Mutations on a small helical binder for a LysM domain-containing protein

The target is a LysM domain-containing protein from an unclassified member of Candidatus Gastranaerophilales; the sequence shown may be one domain of it.

Target sequence: MVDFNRVNDALENGANESDEVKIELITLSGIQNYTIEAGMTIKEFKETYDLDNVKIVNEDGDVMRSNDLFEADGKYFTSTPKKNG

Starting binder sequence, a 93-residue minibinder: SSEKKKKILEGAVRKLKRIIEIAFDGNEGEEFKSLLYQIYEKNEDNPEEFIEYLKLFAKFLIIEARDQGMDVEELKEELEEVIEELKEEIKKS

Predicted complex (target, then binder):
């Protein structure tokens, strides 16, 4: 069902033709891959995927802010807020 | 070779597994080990990517340990040491 030829055409025609970015999100449920619109904010991502109660942490270990953007081919980590102790 | 690199990765996984078992209580420790194995399985053919995921995983472990009131300096040093040794062993292989 997946049309691999169309993916290859997009890459050949512009290298960065698509206004989409790919990210990986490391969670306790496993590694999740997302293709999202370039310019989507952390807030928009959380709303889209129903992740309002998780923190998204970047490669530097910093919690991403609501208005931050994902970087292309970025890797991120979720940290579920837990009670202290 | 590819087989040698896989054995090197397996060695790092065992070291990280032991670190997790010391740092975290049973049920939580099992969840972190499960995630570690998933990271390994998805990257067993790509040691450089495995190392990048381990860096993120290590930061996650530090955050969780701090939330439990642990002294994270020793845990941080142990994780960094395993990752640095892994990087060196992959380079030599």
């Amino acid at each position: 069902m997946v049309d691999f030829n169309r993916v290859n055409d997009a890459l050949e025609n512009g290298a960065n033709e698509s206004d989409e970015v790919k990210i990986e999100l490391i969670t306790l449920s496993g590694i999740q891959n997302y293709t999202i619109e370039a310019g989507m904010t952390i807030k928009e991502f959380k709303e889209t995927y129903d992740l309002d109660n998780v923190k998204i942490v970047n490669e530097d270990g910093d919690v991403m802010r609501s208005n931050d953007l994902f970087e292309a081919d970025g890797k991120y980590f979720t940290s579920t807020p837990k009670k202290n102790g | 070779s590819s087989e040698k690199k896989k054995k090197i990765l397996e060695g790092a996984v065992r070291k990280l597994k032991r670190i997790i078992e010391i740092a975290f209580d049973g049920n939580e420790g099992e969840e972190f080990k499960s995630l570690l194995y998933q990271i390994y399985e998805k990257n067993e053919d790509n040691p450089e990517e495995f190392i990048e995921y381990l860096k993120l995983f290590a930061k996650f472990l530090i955050i969780e340990a701090r939330d439990q009131g642990m002294d994270v300096e020793e845990l941080k040093e142990e994780l960094e040491e395993v990752i640095e040794e892994l990087k060196e062993e992959i380079k030599k292989s």

Every structure and every binding outcome below was computed by a model, and none was measured in the laboratory.

The first design carried E52R, on the binder's third helix, swapping a negative side chain for a positive one. Relative to the starting binder, the mutation was predicted to make the interaction with the target neither stronger nor weaker. Neither version could be placed on the target with confidence, so there were no reliable contacts to explain the result. The starting binder remained the working design.

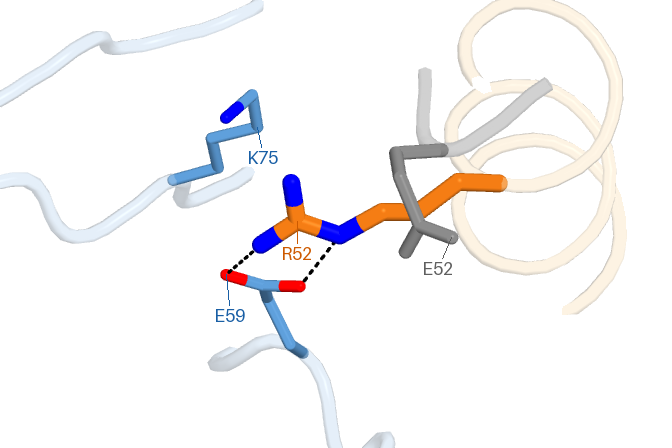
Close-up of E52R, with the old side chain in gray, the new one in orange, and the target's Glu59 and Lys75 in blue. These views use one predicted model apiece and draw its polar contacts as dashes; some don't hold up in repeat predictions, and the text doesn't count them.

The next design tried E49L, also on helix 3, replacing a charged side chain with a greasy one. Predicted binding after the mutation was on par with that of the working design. The placement was again too uncertain, before and after, to say what either residue did at the interface. E49L was not kept.

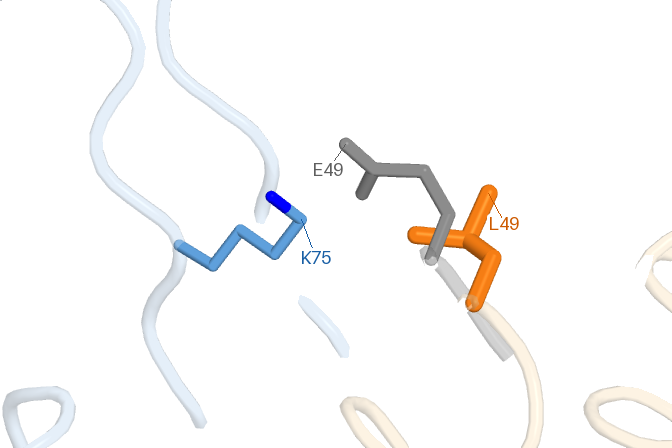
Close-up of E49L, with the target's Lys75 drawn.

Further along helix 3, I63V trimmed a hydrophobic side chain slightly. The model expected parity in affinity with the working design. Isoleucine and valine are close in size and character, which may be why little changed, though neither pose was dependable enough to test that idea. The working design stayed as it was.

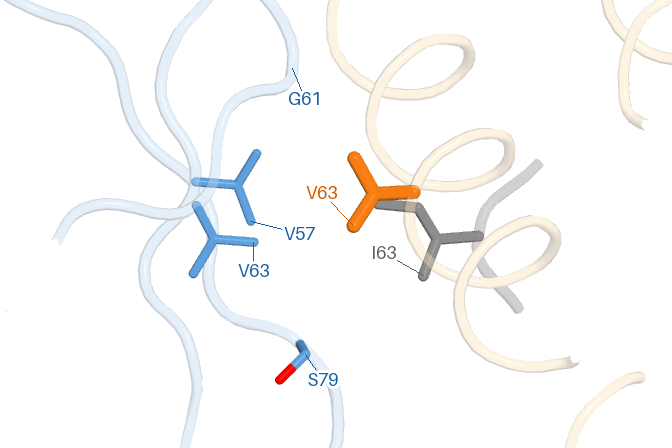
Close-up of I63V, with the target's Val57, Gly61, Val63 and Ser79 drawn.

E28Q moved to helix 2, removing a negative charge while keeping a polar side chain of similar size. The complex was predicted to be as stable as that of the working design. Gln28 made no lasting contact with the target, and the position of Glu28 before it was uncertain, so the model gave no sign that the change mattered in this background. The mutation was set aside.

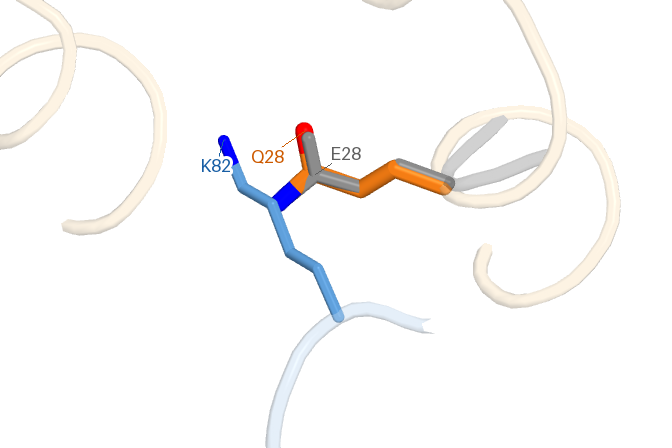
Close-up of E28Q, with the old binder laid onto the new pose and the target's Lys82 drawn.

L35R, on the same helix, put a long, positively charged side chain in place of a hydrophobic one. With it, the predicted affinity of the binder for the target fell. The model trusted neither pose, so the contacts cannot explain the drop; the loss of a hydrophobic side chain is one possible reason. Leu35 was retained.

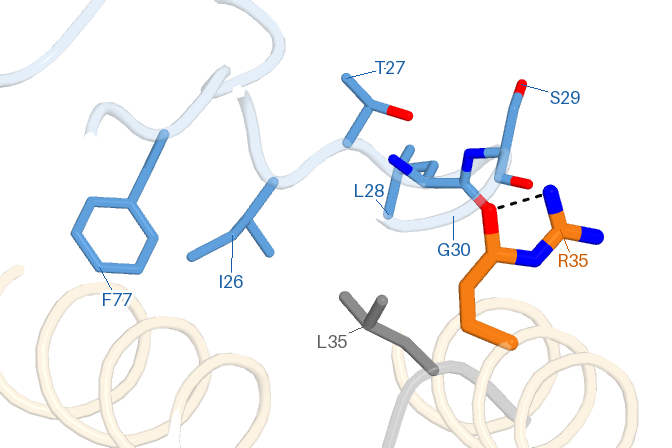
Close-up of L35R, with the target's Ile26, Thr27, Leu28, Ser29, Gly30 and Phe77 drawn.

I63F returned to position 63 on helix 3, this time exchanging isoleucine for a larger, aromatic residue. The variant was predicted to bind the target more strongly than the working design. Ile63 had no reliable placement, whereas Phe63 lay against the target's Val57, Val63, Phe77 and Ser79. The bulkier ring probably suits this largely hydrophobic patch. I63F was carried forward, and the binder containing it became the working design.

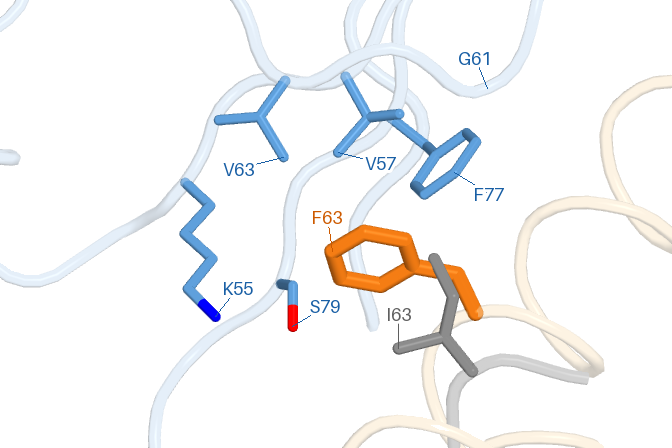
Close-up of I63F, with the target's Lys55, Val57, Gly61, Val63, Phe77 and Ser79 drawn.

E52R was then made again, now alongside Phe63. Relative to the working design, it was predicted to make the interaction with the target stronger. Glu52 had no lasting contact, but Arg52 formed a salt bridge with the target's Glu59, hydrogen-bonded to the backbone of Asp73 and lay against Lys75. The pairing of opposite charges with Glu59 likely outweighed the nearness of Lys75, which is also positive. E52R joined I63F in the working design.

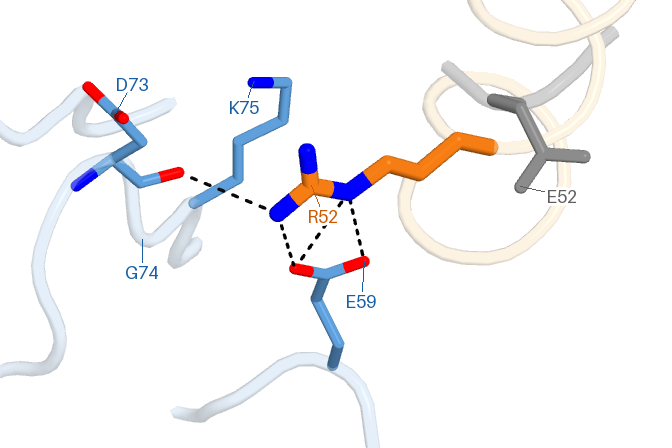
Close-up of E52R beside Phe63, with the target's Glu59, Asp73, Gly74 and Lys75 drawn.

F60Q, on helix 3, replaced an aromatic side chain with a polar one. Predicted binding after the mutation was far worse than that of the working design. Phe60 had been packed against the target's Ile26, Thr27, Leu28 and Phe77; Gln60 kept only Phe77. Nearby, Glu31 lost its contact with Leu28, and Phe63 lost its contact with Ser79. A polar side chain is probably a poor substitute on this greasy surface. Phe60 stayed.

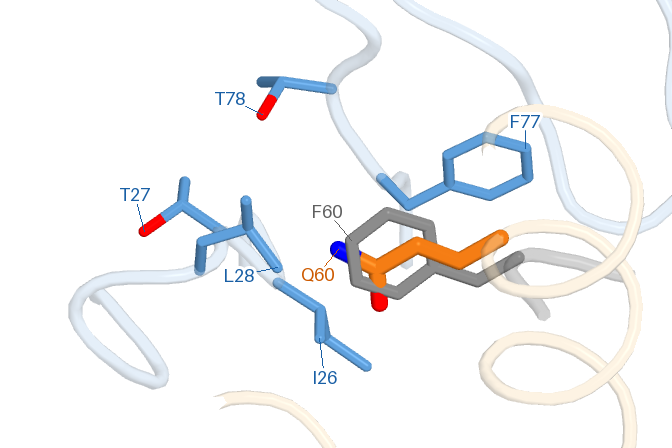
Close-up of F60Q, with the target's Ile26, Thr27, Leu28, Phe77 and Thr78 drawn.

Q38H, on helix 2, exchanged one polar side chain for another that carries a ring. The model expected a large loss in affinity relative to the working design. Gln38 had made only slight contact with the target's Gly30 and Ile31, and with His38 the binder no longer had a trustworthy placement. So slight a contact does not account for so large a drop, and the reason remains open. Gln38 was kept.

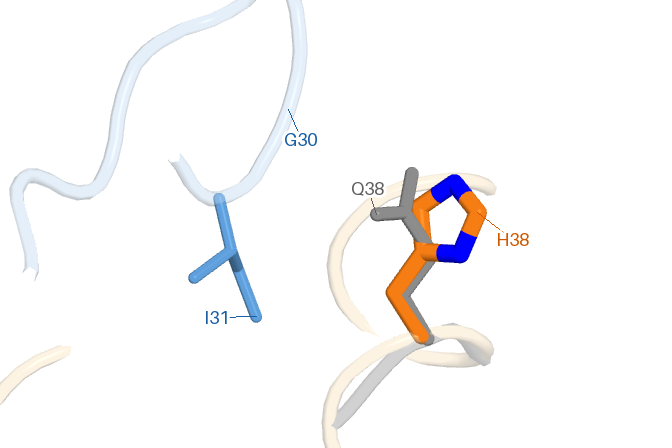
Close-up of Q38H, with the variant laid onto the earlier design's pose and the target's Gly30 and Ile31 drawn.

F57L, on helix 3, replaced an aromatic side chain with a smaller hydrophobic one. The complex carrying it was predicted to be more stable than that of the working design. Yet neither Phe57 nor Leu57 had a lasting contact with the target. The noted change was elsewhere: the binder's Tyr53 gained a hydrogen bond to the target's Lys75. Whether that accounts for the improvement is unclear. F57L was added to the working design.

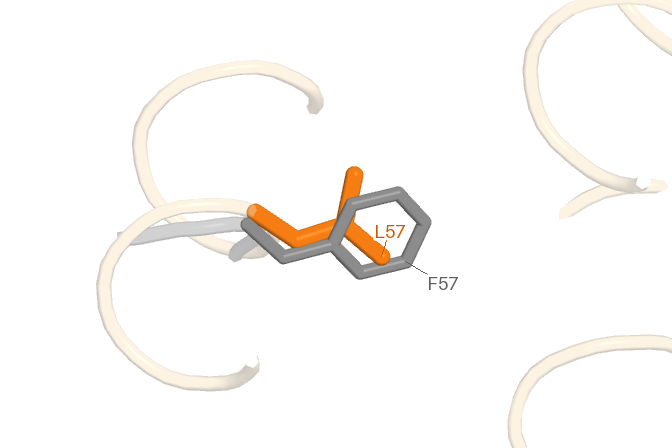
Close-up of F57L, where no target residue is close enough to be drawn.

L56F, one position earlier on helix 3, went the other way, from leucine to the larger phenylalanine. With it, the predicted affinity for the target fell sharply. Both side chains touched the target's Ile26, Glu59, Lys75, Tyr76 and Phe77, so the direct contacts look alike. What disappeared were three salt bridges made by other binder residues: Lys42 with Glu24, Glu49 with Lys75, and Arg52 with Glu59. Perhaps the bulkier ring disturbed the fit around it. Leu56 was retained.

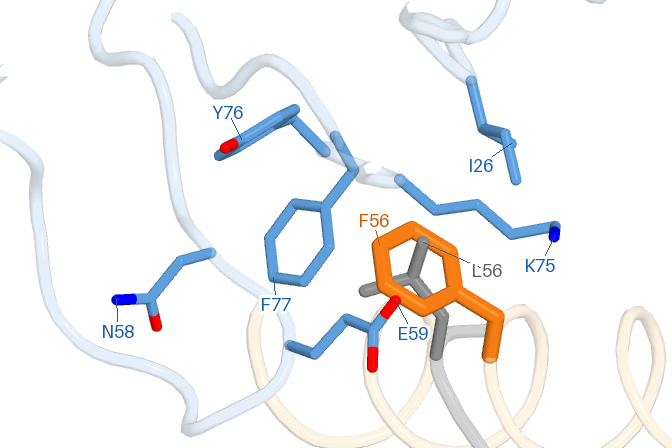
Close-up of L56F, with the target's Ile26, Asn58, Glu59, Lys75, Tyr76 and Phe77 drawn.

Y53A, on helix 3, cut a large aromatic side chain back to a methyl group. The variant was predicted to bind the target far less strongly than the working design. Tyr53 had hydrogen-bonded to the target's Glu24 and Lys75 and packed against both, as well as Ile26. Ala53 had no lasting contact, most likely because it is too small and has no polar group to offer. A new hydrogen bond from the binder's Lys42 to Asn33 did not make up for this. Tyr53 stayed.

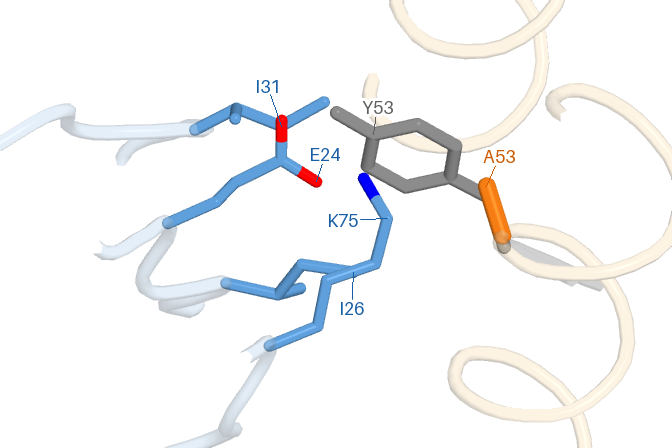
Close-up of Y53A, with the target's Glu24, Ile26, Ile31 and Lys75 drawn.

E31Q, on helix 2, removed a negative charge but kept a polar side chain of about the same size. Relative to the working design, it was predicted to make the interaction with the target stronger. Both Glu31 and Gln31 lay against the target's Leu28, and an uncharged side chain may sit more comfortably beside that hydrophobic residue. The binder's Glu64 also gained a salt bridge with Lys82, so the source of the benefit is not certain. E31Q was carried forward.

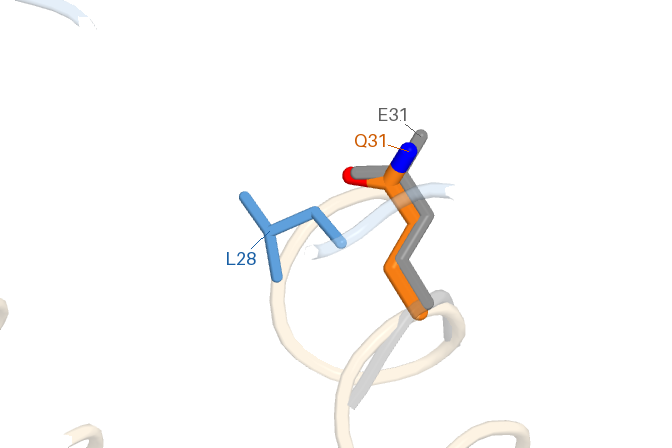
Close-up of E31Q, with the target's Leu28 drawn.

E64I, near the far end of the helix 3 contact surface, replaced a charged side chain with a hydrophobic one. Predicted binding was far worse than that of the working design. Glu64 had hydrogen-bonded to the target's Ser79 and paired with Lys82; Ile64 merely rested on Ser79 and Thr80. Without a negative charge it could not pair with Lys82, a likely part of the loss. Glu28's salt bridge with Lys82 disappeared too. Glu64 was kept.

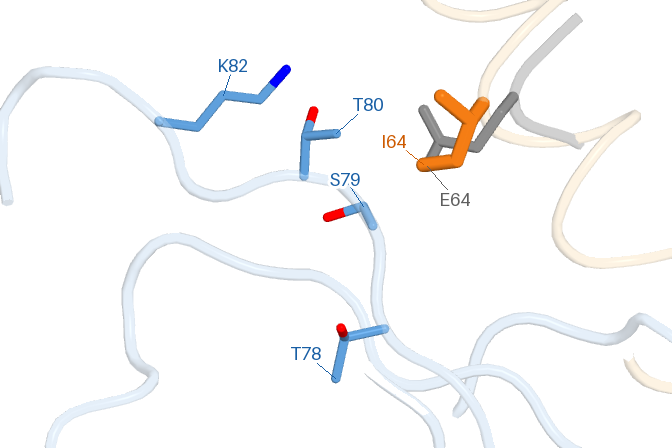
Close-up of E64I, with the target's Thr78, Ser79, Thr80 and Lys82 drawn.

Y53L tested position 53 again, with a side chain that is hydrophobic but not aromatic. The model expected a large loss in affinity relative to the working design. Leu53 only grazed Glu24, Ile26 and Lys75, and both of tyrosine's hydrogen bonds were gone, as leucine has no polar group to form them. The salt bridge between the binder's Lys42 and Glu24 was also lost. The working design kept Tyr53.

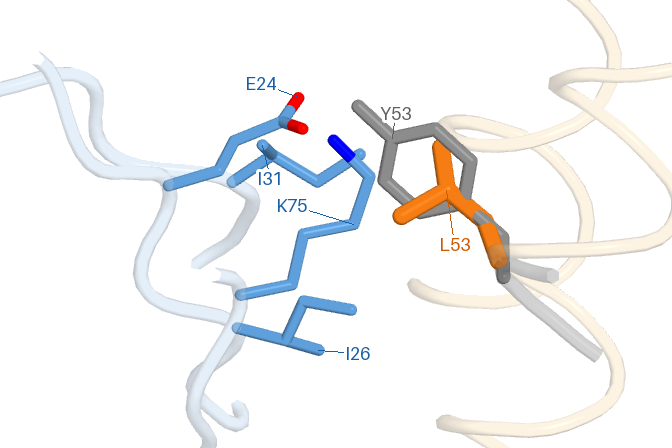
Close-up of Y53L, with the target's Glu24, Ile26, Ile31 and Lys75 drawn.

K7R, on helix 1, exchanged one positively charged side chain for another. The complex was predicted to be as stable as that of the working design. Neither Lys7 nor Arg7 had a lasting contact with the target, which fits the lack of any effect. Lys7 remained.

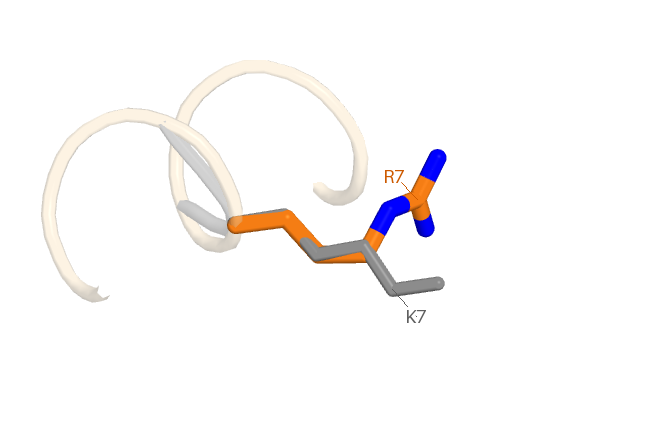
Close-up of K7R, where no target residue is close enough to be drawn.

F60Q was tried once more, now with Leu57 and Gln31 in place. With it, the predicted affinity again fell sharply. As before, Phe60's contacts with Ile26, Thr27, Leu28 and Phe77 shrank to Phe77 alone. The same mutation failing in both backgrounds strengthens the inference that a hydrophobic ring is needed here. Phe60 stayed.

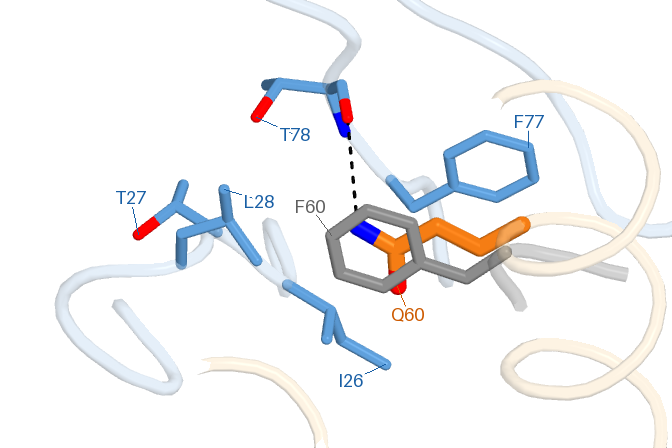
Close-up of F60Q beside Leu57 and Gln31, with the target's Ile26, Thr27, Leu28, Phe77 and Thr78 drawn.

Y53Q put a polar, non-aromatic side chain at position 53. The variant was predicted to bind the target far less strongly than the working design. Gln53 touched Ile31 instead of Glu24, Ile26 and Lys75, and made no hydrogen bond to the target. Polarity without the ring was evidently not enough in the model. Tyr53 was retained.

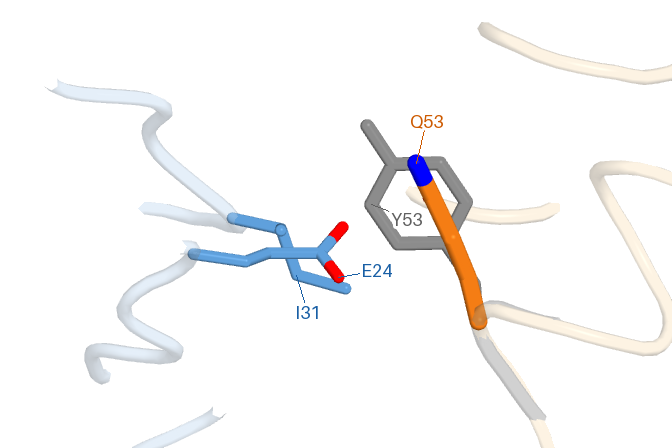
Close-up of Y53Q, with the old binder laid onto the new pose and the target's Glu24 and Ile31 drawn.

E64Y placed a large aromatic side chain at position 64. Relative to the working design, it was predicted to make the interaction with the target weaker. Tyr64 only brushed Leu28, and the contacts of Glu64 with Ser79 and Lys82 were lost, along with Glu28's salt bridge to Lys82. The missing negative charge is again a likely reason. Glu64 stayed.

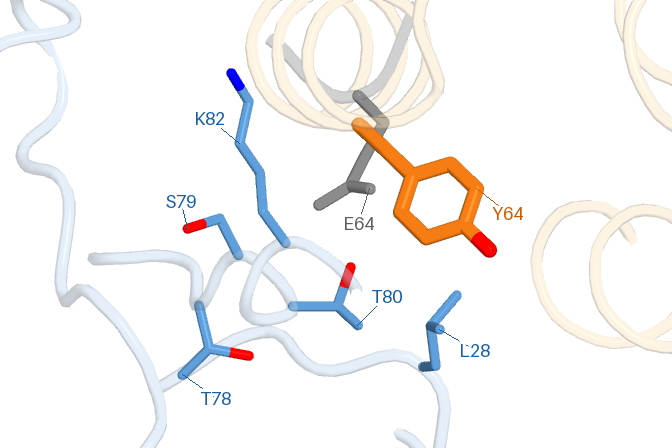
Close-up of E64Y, with the target's Leu28, Thr78, Ser79, Thr80 and Lys82 drawn.

The best design overall therefore carried I63F, E52R, F57L and E31Q, and was predicted to bind far better than the starting binder.

Final binder sequence: SSEKKKKILEGAVRKLKRIIEIAFDGNEGEQFKSLLYQIYEKNEDNPEEFIRYLKLLAKFLIFEARDQGMDVEELKEELEEVIEELKEEIKKS

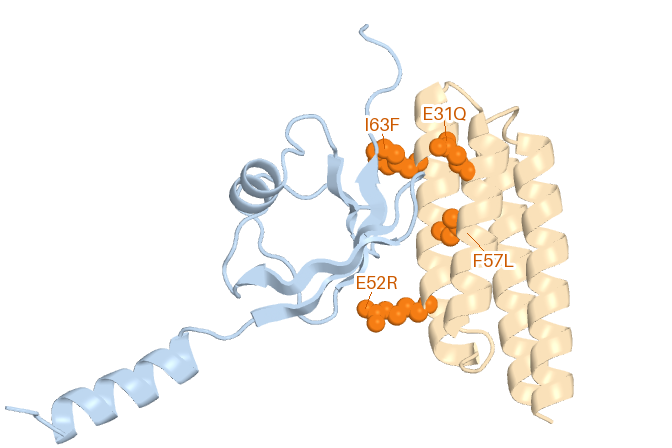
The whole final complex, with the target in pale blue, the binder in pale orange, and the side chains that differ from the start shown as orange spheres.

Taken together, the predictions favor a binder that covers the target's hydrophobic patch with helix 3 and meets the charges around it with opposite ones. Phenylalanine is favored at positions 60 and 63, against a surface that includes Val57, Val63 and Phe77. Leucine is favored at 56, where a larger ring did badly. Position 53 wants tyrosine, both aromatic and polar: alanine, leucine and glutamine each lacked part of that and fared far worse. Position 64 wants a negative charge near Lys82, and position 52 a positive one near Glu59, although E52R helped only once Phe63 was present.

On helix 2, glutamine is favored over glutamate at 31, beside Leu28. Leu35 lies against Ile26 and Gly30 in the final model, and arginine there looked worse in the starting binder. Gln38 is best left alone, for reasons the contacts do not show. Glu28, Lys42 and Glu49 form salt bridges in the final model with Lys82, Glu24 and Lys75, but replacements at 28 and 49 were tried only in the starting binder, where they made no difference, and 42 was never changed. Leucine at 57 is favored without a clear explanation. The main things to avoid are polar side chains on the hydrophobic patch, and the loss of charges that pair with the target's own.